# Side-chain replacements in a nanobody against ZDP

The target was polynucleotide 3'-phosphatase ZDP from Hibiscus syriacus.

Target sequence: MSTKIVAEYAKSGRSSCKKCGNAITAQALRLGLVSRDARGFDMTKWHHLDCFAGKIDSVDGIKGFDTLKGVDQEALKNLADGSIKSTKQMRQN

Starting nanobody, numbered sequentially along the chain: DVQLQASGGGSVQAGGSLRLSCVASQNILNFLATGWYRQVPGSQRERVALIIRNFKLQAGSVEGRFTISRDNAKNSIYLQMNNLKPEDSAVYYCRATDDNIYWGQGTQVTVSS

Modelled complex:
């Protein structure tokens, strides 16, 4: 139903963001869209947090979400638009 | 046809403050994310601060010193930079994203000891 999404801190600086083309530095939060290529292997397209445009229905479907720092979990909840939706009061804090 | 106009850079001594502004040519609520990035020569642009919907996120290197904000009525985002250090010297860029990535022109920030 939903696209398979993984979230992790990059293990090395070797990957490139599929949106902007720039490197994703080691230890940066990266989001991967997982798809299956024509040979039947899983293929992950990595993105910076701020470059990710994939649809996230809920953070429950993000593999690795529970391992992230709290601030990064909150960022992903806001990308998912599935965080608590009490209108604009989230700005109020 | 999205335009971002950044301003507010300049020279200050360490410990000083600057406020950067970026005006968008369309309603900034139409963007998924807006933010500030910086670049020193020879390096990639690095994220400094970001607003995703209503959530604010800042880089650890500027924790407690920089504050991102926005004024929806003026289609503007801001970066308040306090307690500036020489390592904050860089060209600062505003950025907005929807299905595309839009950059403003850079504004130079120079912090001398």
């Amino acid at each position: 139903m939903s696209t398979k999404i993984v979230a992790e801190y990059a293990k090395s600086g070797r990957s490139s963001c599929k949106k902007c083309g720039n490197a994703i530095t080691a230890q940066a939060l990266r989001l991967g869209l997982v798809s299956r290529d024509a040979r039947g292997f899983d293929m992950t397209k990595w993105h910076h947090l701020d470059c990710f445009a994939g649809k996230i229905d809920s953070v429950d479907g993000i593999k690795g979400f529970d391992t992230l720092k709290g601030v990064d979990q909150e960022a992903l909840k806001n990308l998912a638009d599935g965080s608590i939706k009490s209108t604009k009061q989230m700005r109020q804090n | 046809d999205v335009q971002l106009q950044a301003s507010g850079g300049g020279s200050v001594q360490a410990g000083g403050s600057l406020r950067l502004s970026c005006v968008a040519s369309q309603n900034i609520l139409n963007f998924l994310a807006t933010g500030w990035y910086r670049q020193v020569p020879g390096s990639q642009r690095e994220r400094v601060a970001l607003i995703i919907r209503n959530f604010k996120l800042q880089a650890g290197s500027v924790e407690g010193r920089f504050t991102i904000s926005r004024d929806n009525a003026k289609n503007s985002i801001y970066l308040q930079m306090n307690n500036l250090k020489p390592e904050d010297s860089a060209v600062y860029y505003c950025r907005a994203t929807d299905d595309n990535i839009y950059w403003g022109q850079g504004t130079q920030v120079t912090v001398s000891s």

All structures and binding changes were computational predictions, not measurements.

## 1. Positions 52 and 53

The predicted effect of changing binder Ile52 and Arg53 to Gly was weaker binding. In CDR2, Ile52 had rested against target Leu49, Asn78 and Leu79, while Arg53 hydrogen-bonded to that asparagine's backbone. The variant had no reliable placement, plausibly because glycine removed both side chains and loosened the loop.

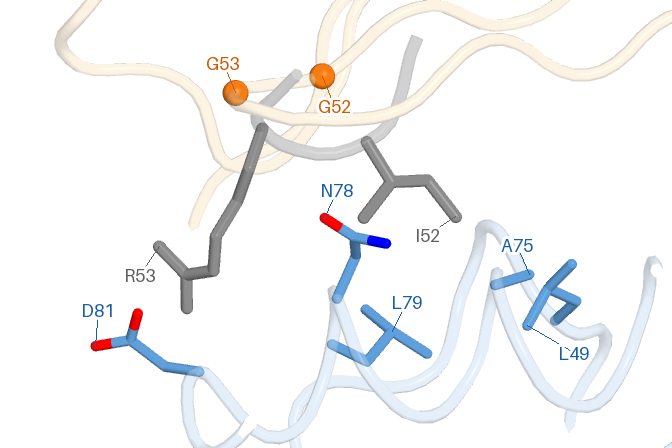
Ile52 and Arg53 to Gly on the parent pose, with old residues gray, new ones orange, and target Leu49, Asn78 and Leu79 blue. The close-ups each come from a single predicted structure, whose polar contacts are dashed; the text follows the consensus of the predictions, so the two can differ.

## 2. Position 52

The binder with Ile52 to Met was expected to bind less avidly than the parent sequence. No dependable pose emerged. Methionine is also hydrophobic, so the patch around target Leu49 and Leu79 may have required isoleucine's compact, branched shape.

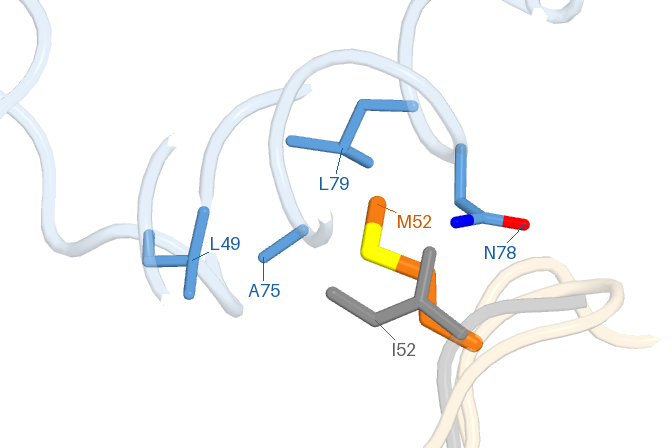
Ile52 to Met on the parent pose, near target Leu49, Asn78 and Leu79.

## 3. Positions 56 and 95

Lys56 to Phe and Arg95 to Phe were modeled together and appeared to impair binding. Binder Lys56 had no steady contact, but Arg95 in CDR3 had held target Asp50 through a salt bridge and a hydrogen bond to its backbone. Phenylalanine can form neither, which may explain why the variant lacked a convincing pose.

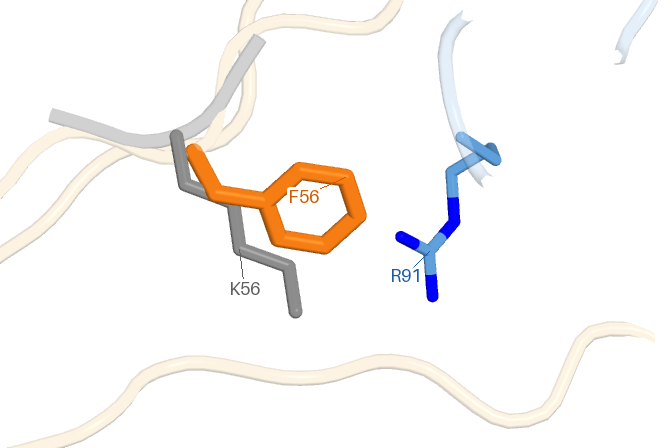
Lys56 to Phe on the parent pose, with target Arg91.

## 4. Positions 50 and 52

The computed effect of Leu50 to Lys with Ile52 to Val was weaker binding. Binder Leu50 had lain against target Asp50, yet offering that acid a positive charge produced no reliable pose. Valine also shortened the side chain facing target Leu49 and Leu79, so either replacement could have been responsible.

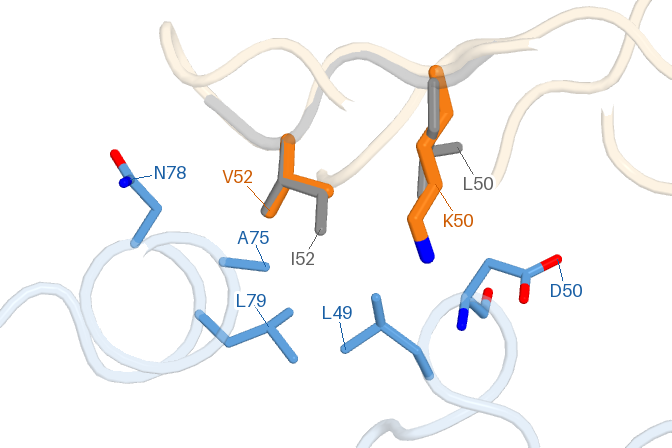
Leu50 to Lys and Ile52 to Val on the parent pose, near target Leu49, Asp50 and Leu79.

## 5. Positions 95 and 101

With Arg95 to Asn and Ile101 to Trp, the binder was predicted to bind less avidly than the parent sequence. Its placement became uncertain. Neutral asparagine could not retain the salt bridge to target Asp50, and tryptophan may have been too bulky where isoleucine had met target Lys19 and Cys20.

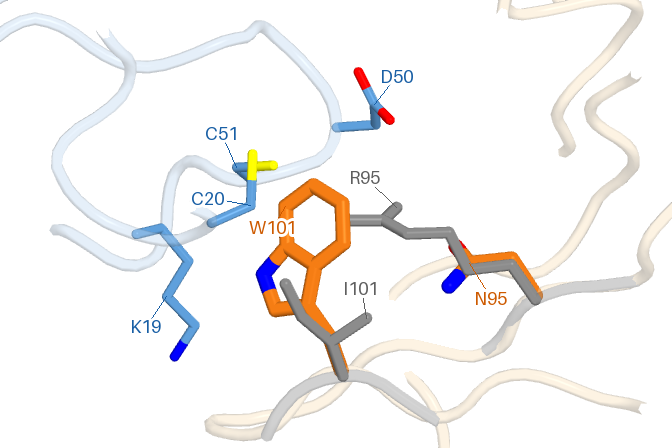
Arg95 to Asn and Ile101 to Trp on the parent pose, near target Lys19, Cys20 and Asp50.

## 6. Position 32

When modeled, Leu32 to Ile appeared to leave binding essentially unaffected. This CDR1 residue went from packing against target Leu79 to grazing it, suggesting that the contact contributed little. The starting design remained the parent sequence.

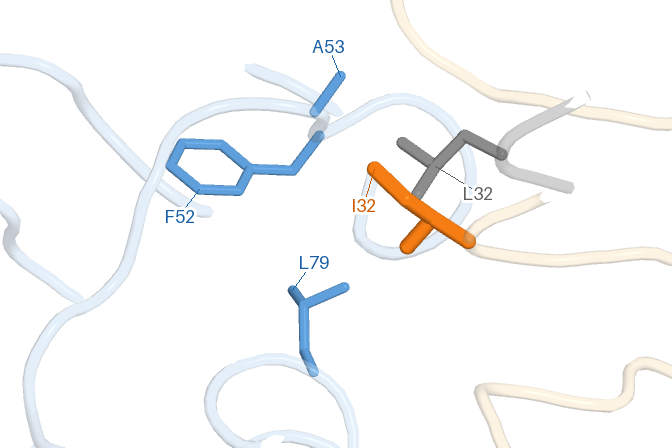
Leu32 to Ile, with target Phe52, Ala53 and Leu79.

## 7. Position 97

The predicted effect of Thr97 to Leu was much stronger binding. In CDR3, threonine had only brushed target Asp50, whereas leucine packed against target Cys51, probably because its longer, nonpolar side chain reached the surface better. The pose shifted: binder Arg47 gained packing against target Asp50, and binder Arg53 lost its hydrogen bond to target Asn78. This variant became the parent sequence.

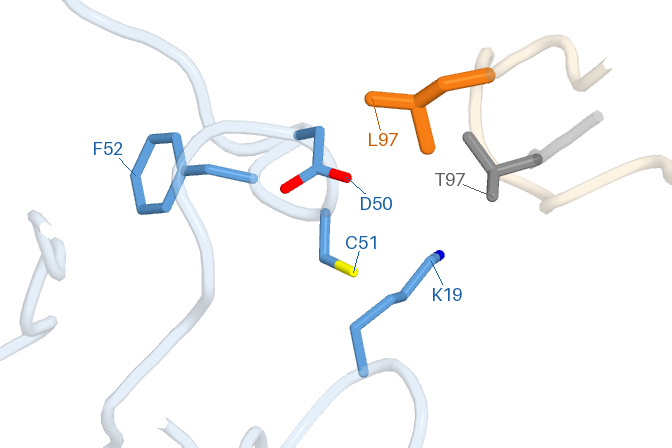
Thr97 to Leu, with target Lys19, Asp50, Cys51 and Phe52.

## 8. Positions 52 and 53

The binder with Ile52 to Phe and Arg53 to Leu was expected to bind far less avidly than the parent sequence. In the parent's shifted pose, Arg53 had formed a salt bridge with target Asp81. The variant docked differently, with the phenylalanine on target Ile5, Ile56, Asp57 and Ser58, and the leucine on target Ile5 and Gly61. Added bulk, lost charge or both may have disfavored the original site.

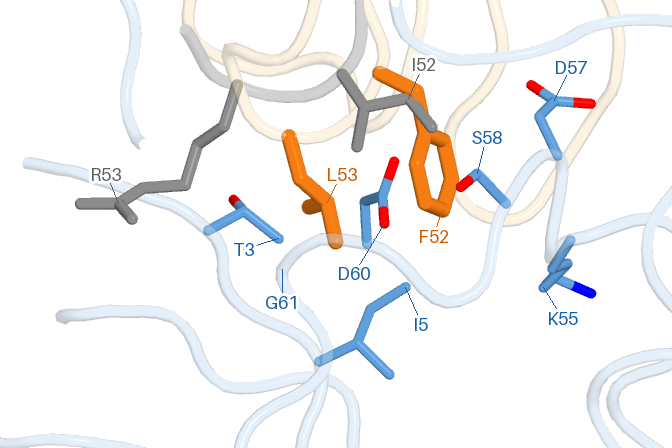
Ile52 to Phe and Arg53 to Leu, with the parent overlaid on the new pose near target Ile5, Asp57, Ser58 and Gly61.

## 9. Position 32

Leu32 to Ile, modeled now alongside Leu97, appeared to leave binding about the same. Isoleucine kept the contact with target Ala53 but lost that with target Gly82, again suggesting tolerance here. It was not carried forward.

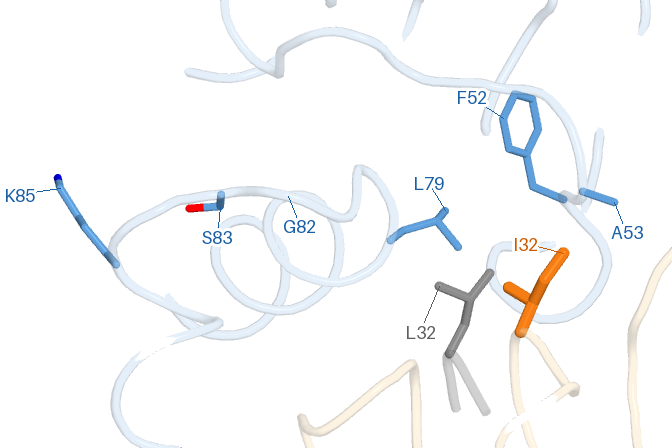
Leu32 to Ile, with target Ala53, Leu79 and Gly82.

## 10. Positions 52 and 97

The computed effect of Ile52 to Tyr with Leu97 to Val was much weaker binding. No trustworthy pose was found. Tyrosine may have crowded target Leu49, Asn78 and Leu79, and valine may have fallen short of target Cys51, but the effects were not separated.

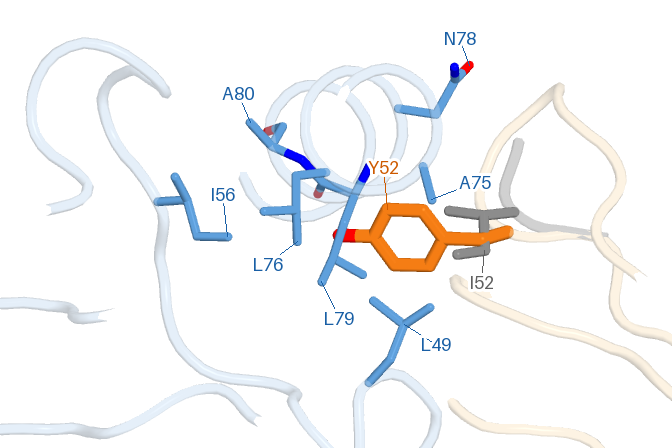
Ile52 to Tyr on the parent pose, near target Leu49, Asn78 and Leu79.

## 11. Positions 55 and 97

The binder with Phe55 to Tyr and Leu97 to Trp was predicted to bind far less avidly than the parent sequence. In CDR2, Phe55 had covered target Val71, Glu74, Ala75 and Asn78 along a helix. The variant could not be placed reliably, perhaps because the added hydroxyl fitted poorly there or tryptophan was too large beside target Cys51.

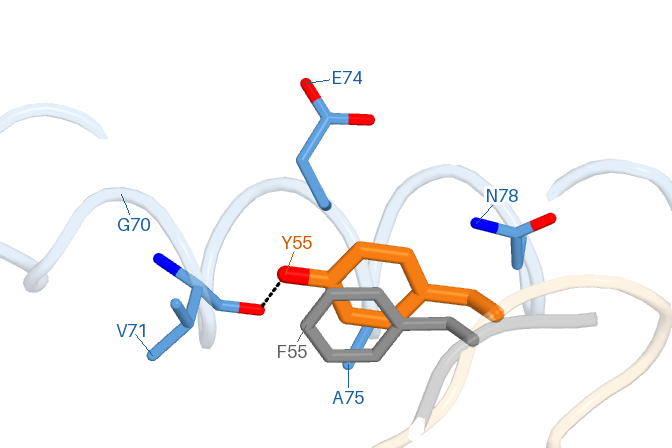
Phe55 to Tyr, with target Val71, Glu74, Ala75 and Asn78.

## 12. Positions 30 and 53

Asn30 to Asp and Arg53 to Met, modeled together, appeared to impair binding severely. The pose was unresolved. Binder Asn30 in CDR1 had no steady contact, whereas Arg53 had touched target Asn78 and Gly82 and paired with target Asp81. Losing that salt bridge was a plausible cause, although the added negative charge could have contributed.

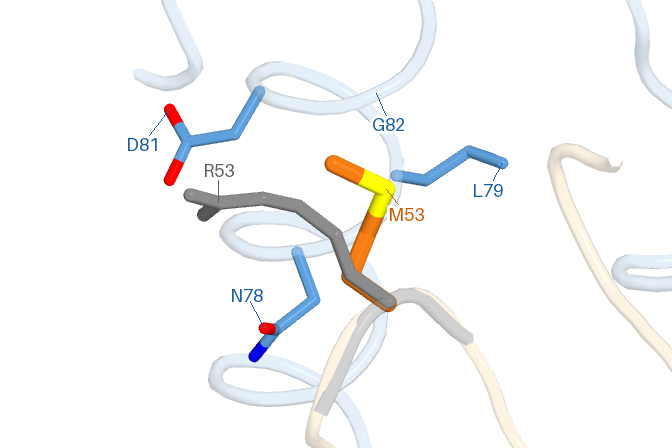
Arg53 to Met on the parent pose, near target Asn78, Asp81 and Gly82.

## 13. Positions 55 and 97

The predicted effect of Phe55 to Leu with Leu97 to Phe was weaker binding. Binder Phe97 spread over target Lys19 and Asp50 through Ala53, binder Asp99 gained a salt bridge to target Lys19, and binder Gln44 hydrogen-bonded to the backbone of target Ala23. However, binder Leu55 no longer reached target Val71. That loss may have outweighed the gains, or the new contacts may have offered little.

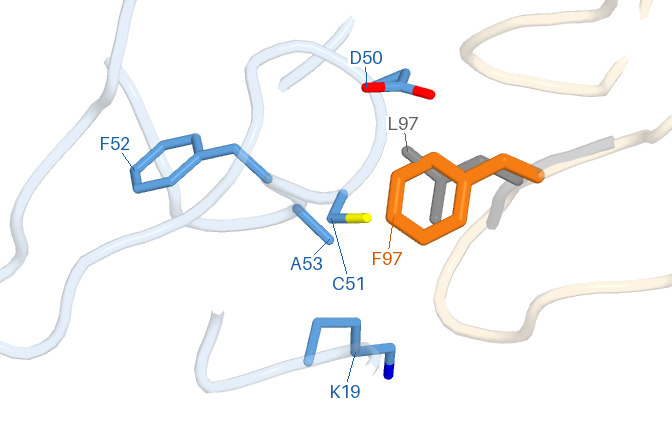
Leu97 to Phe, with target Lys19 and Asp50 through Ala53.

## 14. Position 95

The binder with Arg95 to Tyr was expected to bind far less avidly than the parent sequence. Like the earlier variants lacking this arginine, it had no dependable pose. Made alone, this replacement gave clearer evidence that the arginine's pairing with target Asp50 anchored the interface.

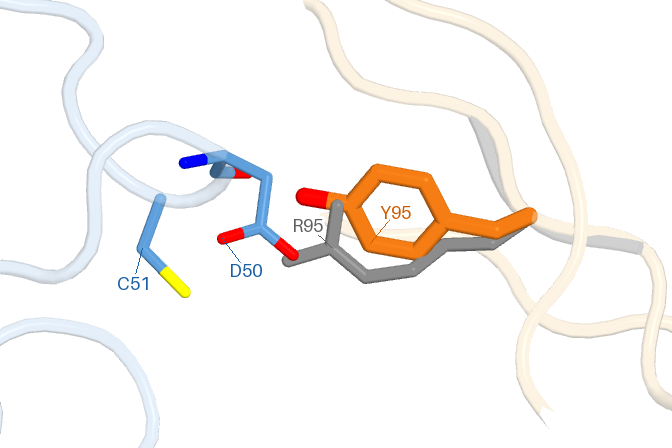
Arg95 to Tyr on the parent pose, near target Asp50 and Cys51.

## 15. Positions 57 and 98

Modeled together, Leu57 to Phe and Asp98 to Ser appeared to enhance binding. Their own contacts did not explain this: CDR2 position 57 lost its marginal contact with target Leu49 and Val71, and CDR3 position 98 still only grazed target Ala53. Elsewhere, binder Arg53 reached target Lys85 and the backbone of binder Asn54 hydrogen-bonded to target Asn78, while framework Tyr37 and Arg47 lost packing against target Asp50. Both replacements entered the parent sequence.

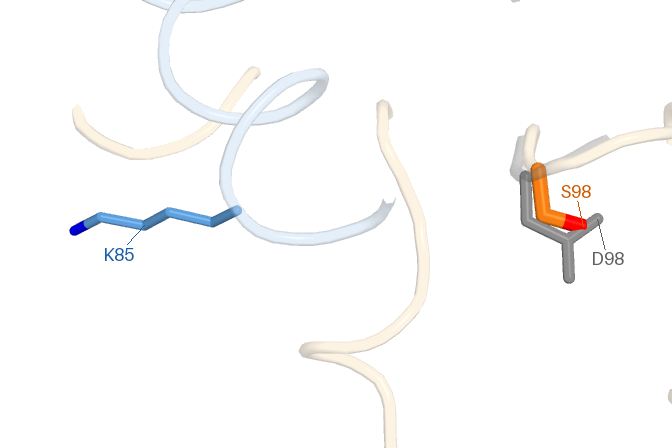
Asp98 to Ser, with target Lys85.

## 16. Position 55

The computed effect of Phe55 to Met was much weaker binding. Methionine kept only target Asn78, giving up Val71, Glu74 and Ala75 on the same helix. The pose shifted, separating binder Arg53 from target Asp81 and binder Leu32 from target Ser83. A flexible chain apparently could not substitute for the ring's broad, rigid face.

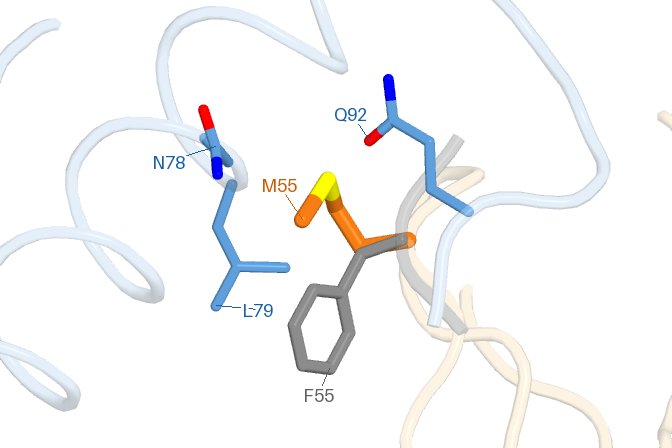
Phe55 to Met, with the parent overlaid on the new pose near target Asn78 and Leu79.

## 17. Positions 33 and 54

The binder with Ala33 to Asn and Asn54 to Lys was predicted to bind more avidly than the parent sequence. In CDR1, Ala33 had made no steady contact, whereas Asn33 packed against target Asp50 and hydrogen-bonded to its backbone. Binder Arg47 also regained its packing there. Binder Lys54 preserved its predecessor's backbone hydrogen bond to target Asn78. The new amide offered a plausible explanation, but neither replacement was tested alone. Both were carried forward.

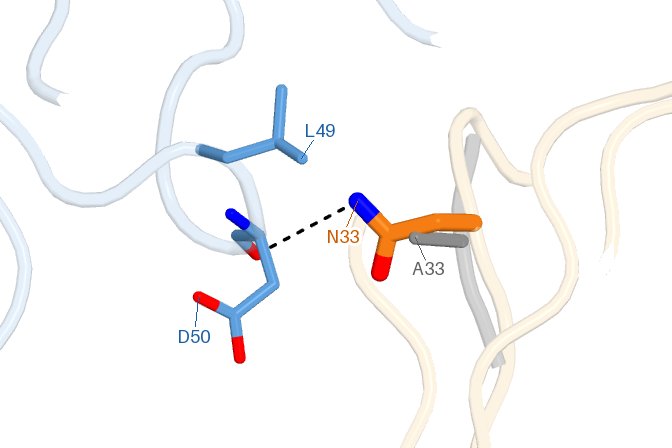
Ala33 to Asn, with target Leu49 and Asp50.

## 18. Position 55

When modeled, Phe55 to Ala appeared to impair binding. Alanine touched only target Asn78, and binder Lys54 lost its hydrogen bond to that residue. Binder Phe57 now lay against target Glu74 and Ala75, which may have partly compensated for the missing ring.

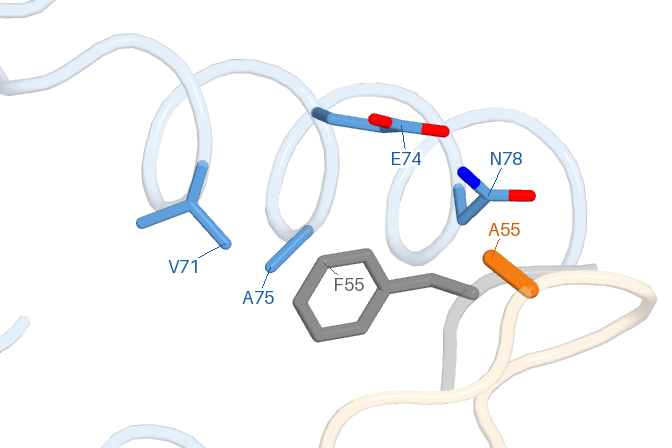
Phe55 to Ala, with target Val71, Glu74, Ala75 and Asn78.

## 19. Positions 55 and 100

The predicted effect of Phe55 to Ala with Asn100 to Asp was weaker binding. In CDR3, Asp100 only skimmed target Lys19, as asparagine had, and formed no salt bridge. The contact changes seen with alanine alone recurred, while binder Ile52 gained target Ala75 and binder Arg53 lost its salt bridge to target Asp81. The added charge apparently did not offset the lost ring.

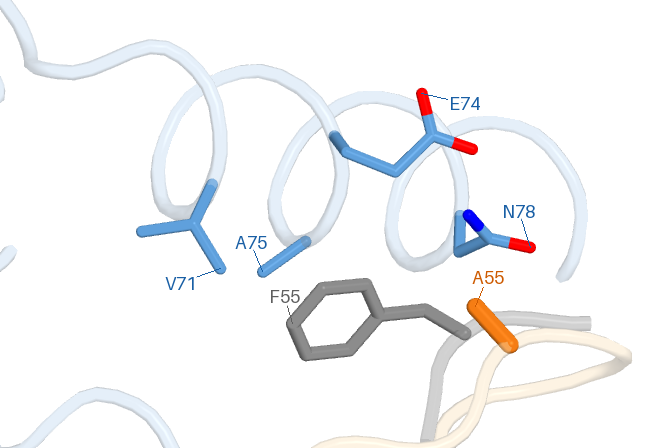
Phe55 to Ala, beside target Val71, Glu74, Ala75 and Asn78.

## Final design and target preferences

Variant 17 was the best overall and was predicted, with a confident interface, to bind far more strongly than the starting design. It carried Ala33 to Asn, Asn54 to Lys, Leu57 to Phe, Thr97 to Leu and Asp98 to Ser.

Final sequence: DVQLQASGGGSVQAGGSLRLSCVASQNILNFLNTGWYRQVPGSQRERVALIIRKFKFQAGSVEGRFTISRDNAKNSIYLQMNNLKPEDSAVYYCRALSDNIYWGQGTQVTVSS

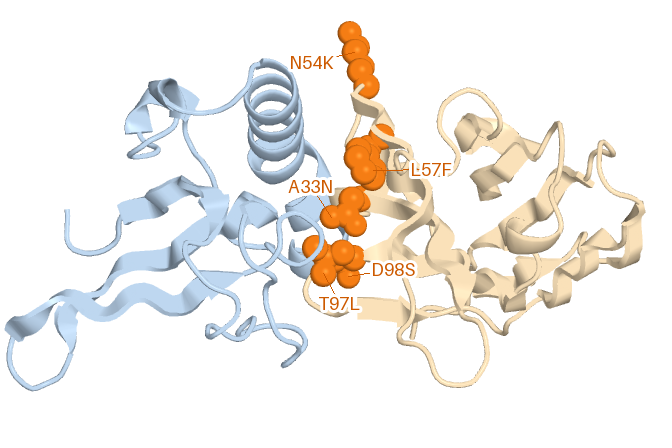
The final complex, with the target pale blue, the binder pale orange and side chains differing from the start as orange spheres.

The predictions favored a binder that surrounded target Asp50 with positive charge and hydrogen-bond donors, supplied by Arg95, Arg47, Tyr37 and Asn33, with binder Leu50 packing alongside. They also favored a medium-sized nonpolar side chain against target Cys51, where binder Leu97 gave the only gain traced to a single replacement. Nearby, binder Ile101 covered target Lys19 and Cys20.

Along the target's helical surface, the preferred binder residues were branched Ile52 against target Leu49 and Leu79, positive Arg53 beside target Asp81, and aromatic Phe55 across target Val71, Glu74, Ala75 and Asn78. Binder position 32 accepted either leucine or isoleucine.

The predictions argued against removing binder Arg95, reshaping Ile52 or giving up the Phe55 ring. Variants that neutralized Arg53 or placed valine or an aromatic residue at binder position 97 also fared worse, although each included another replacement.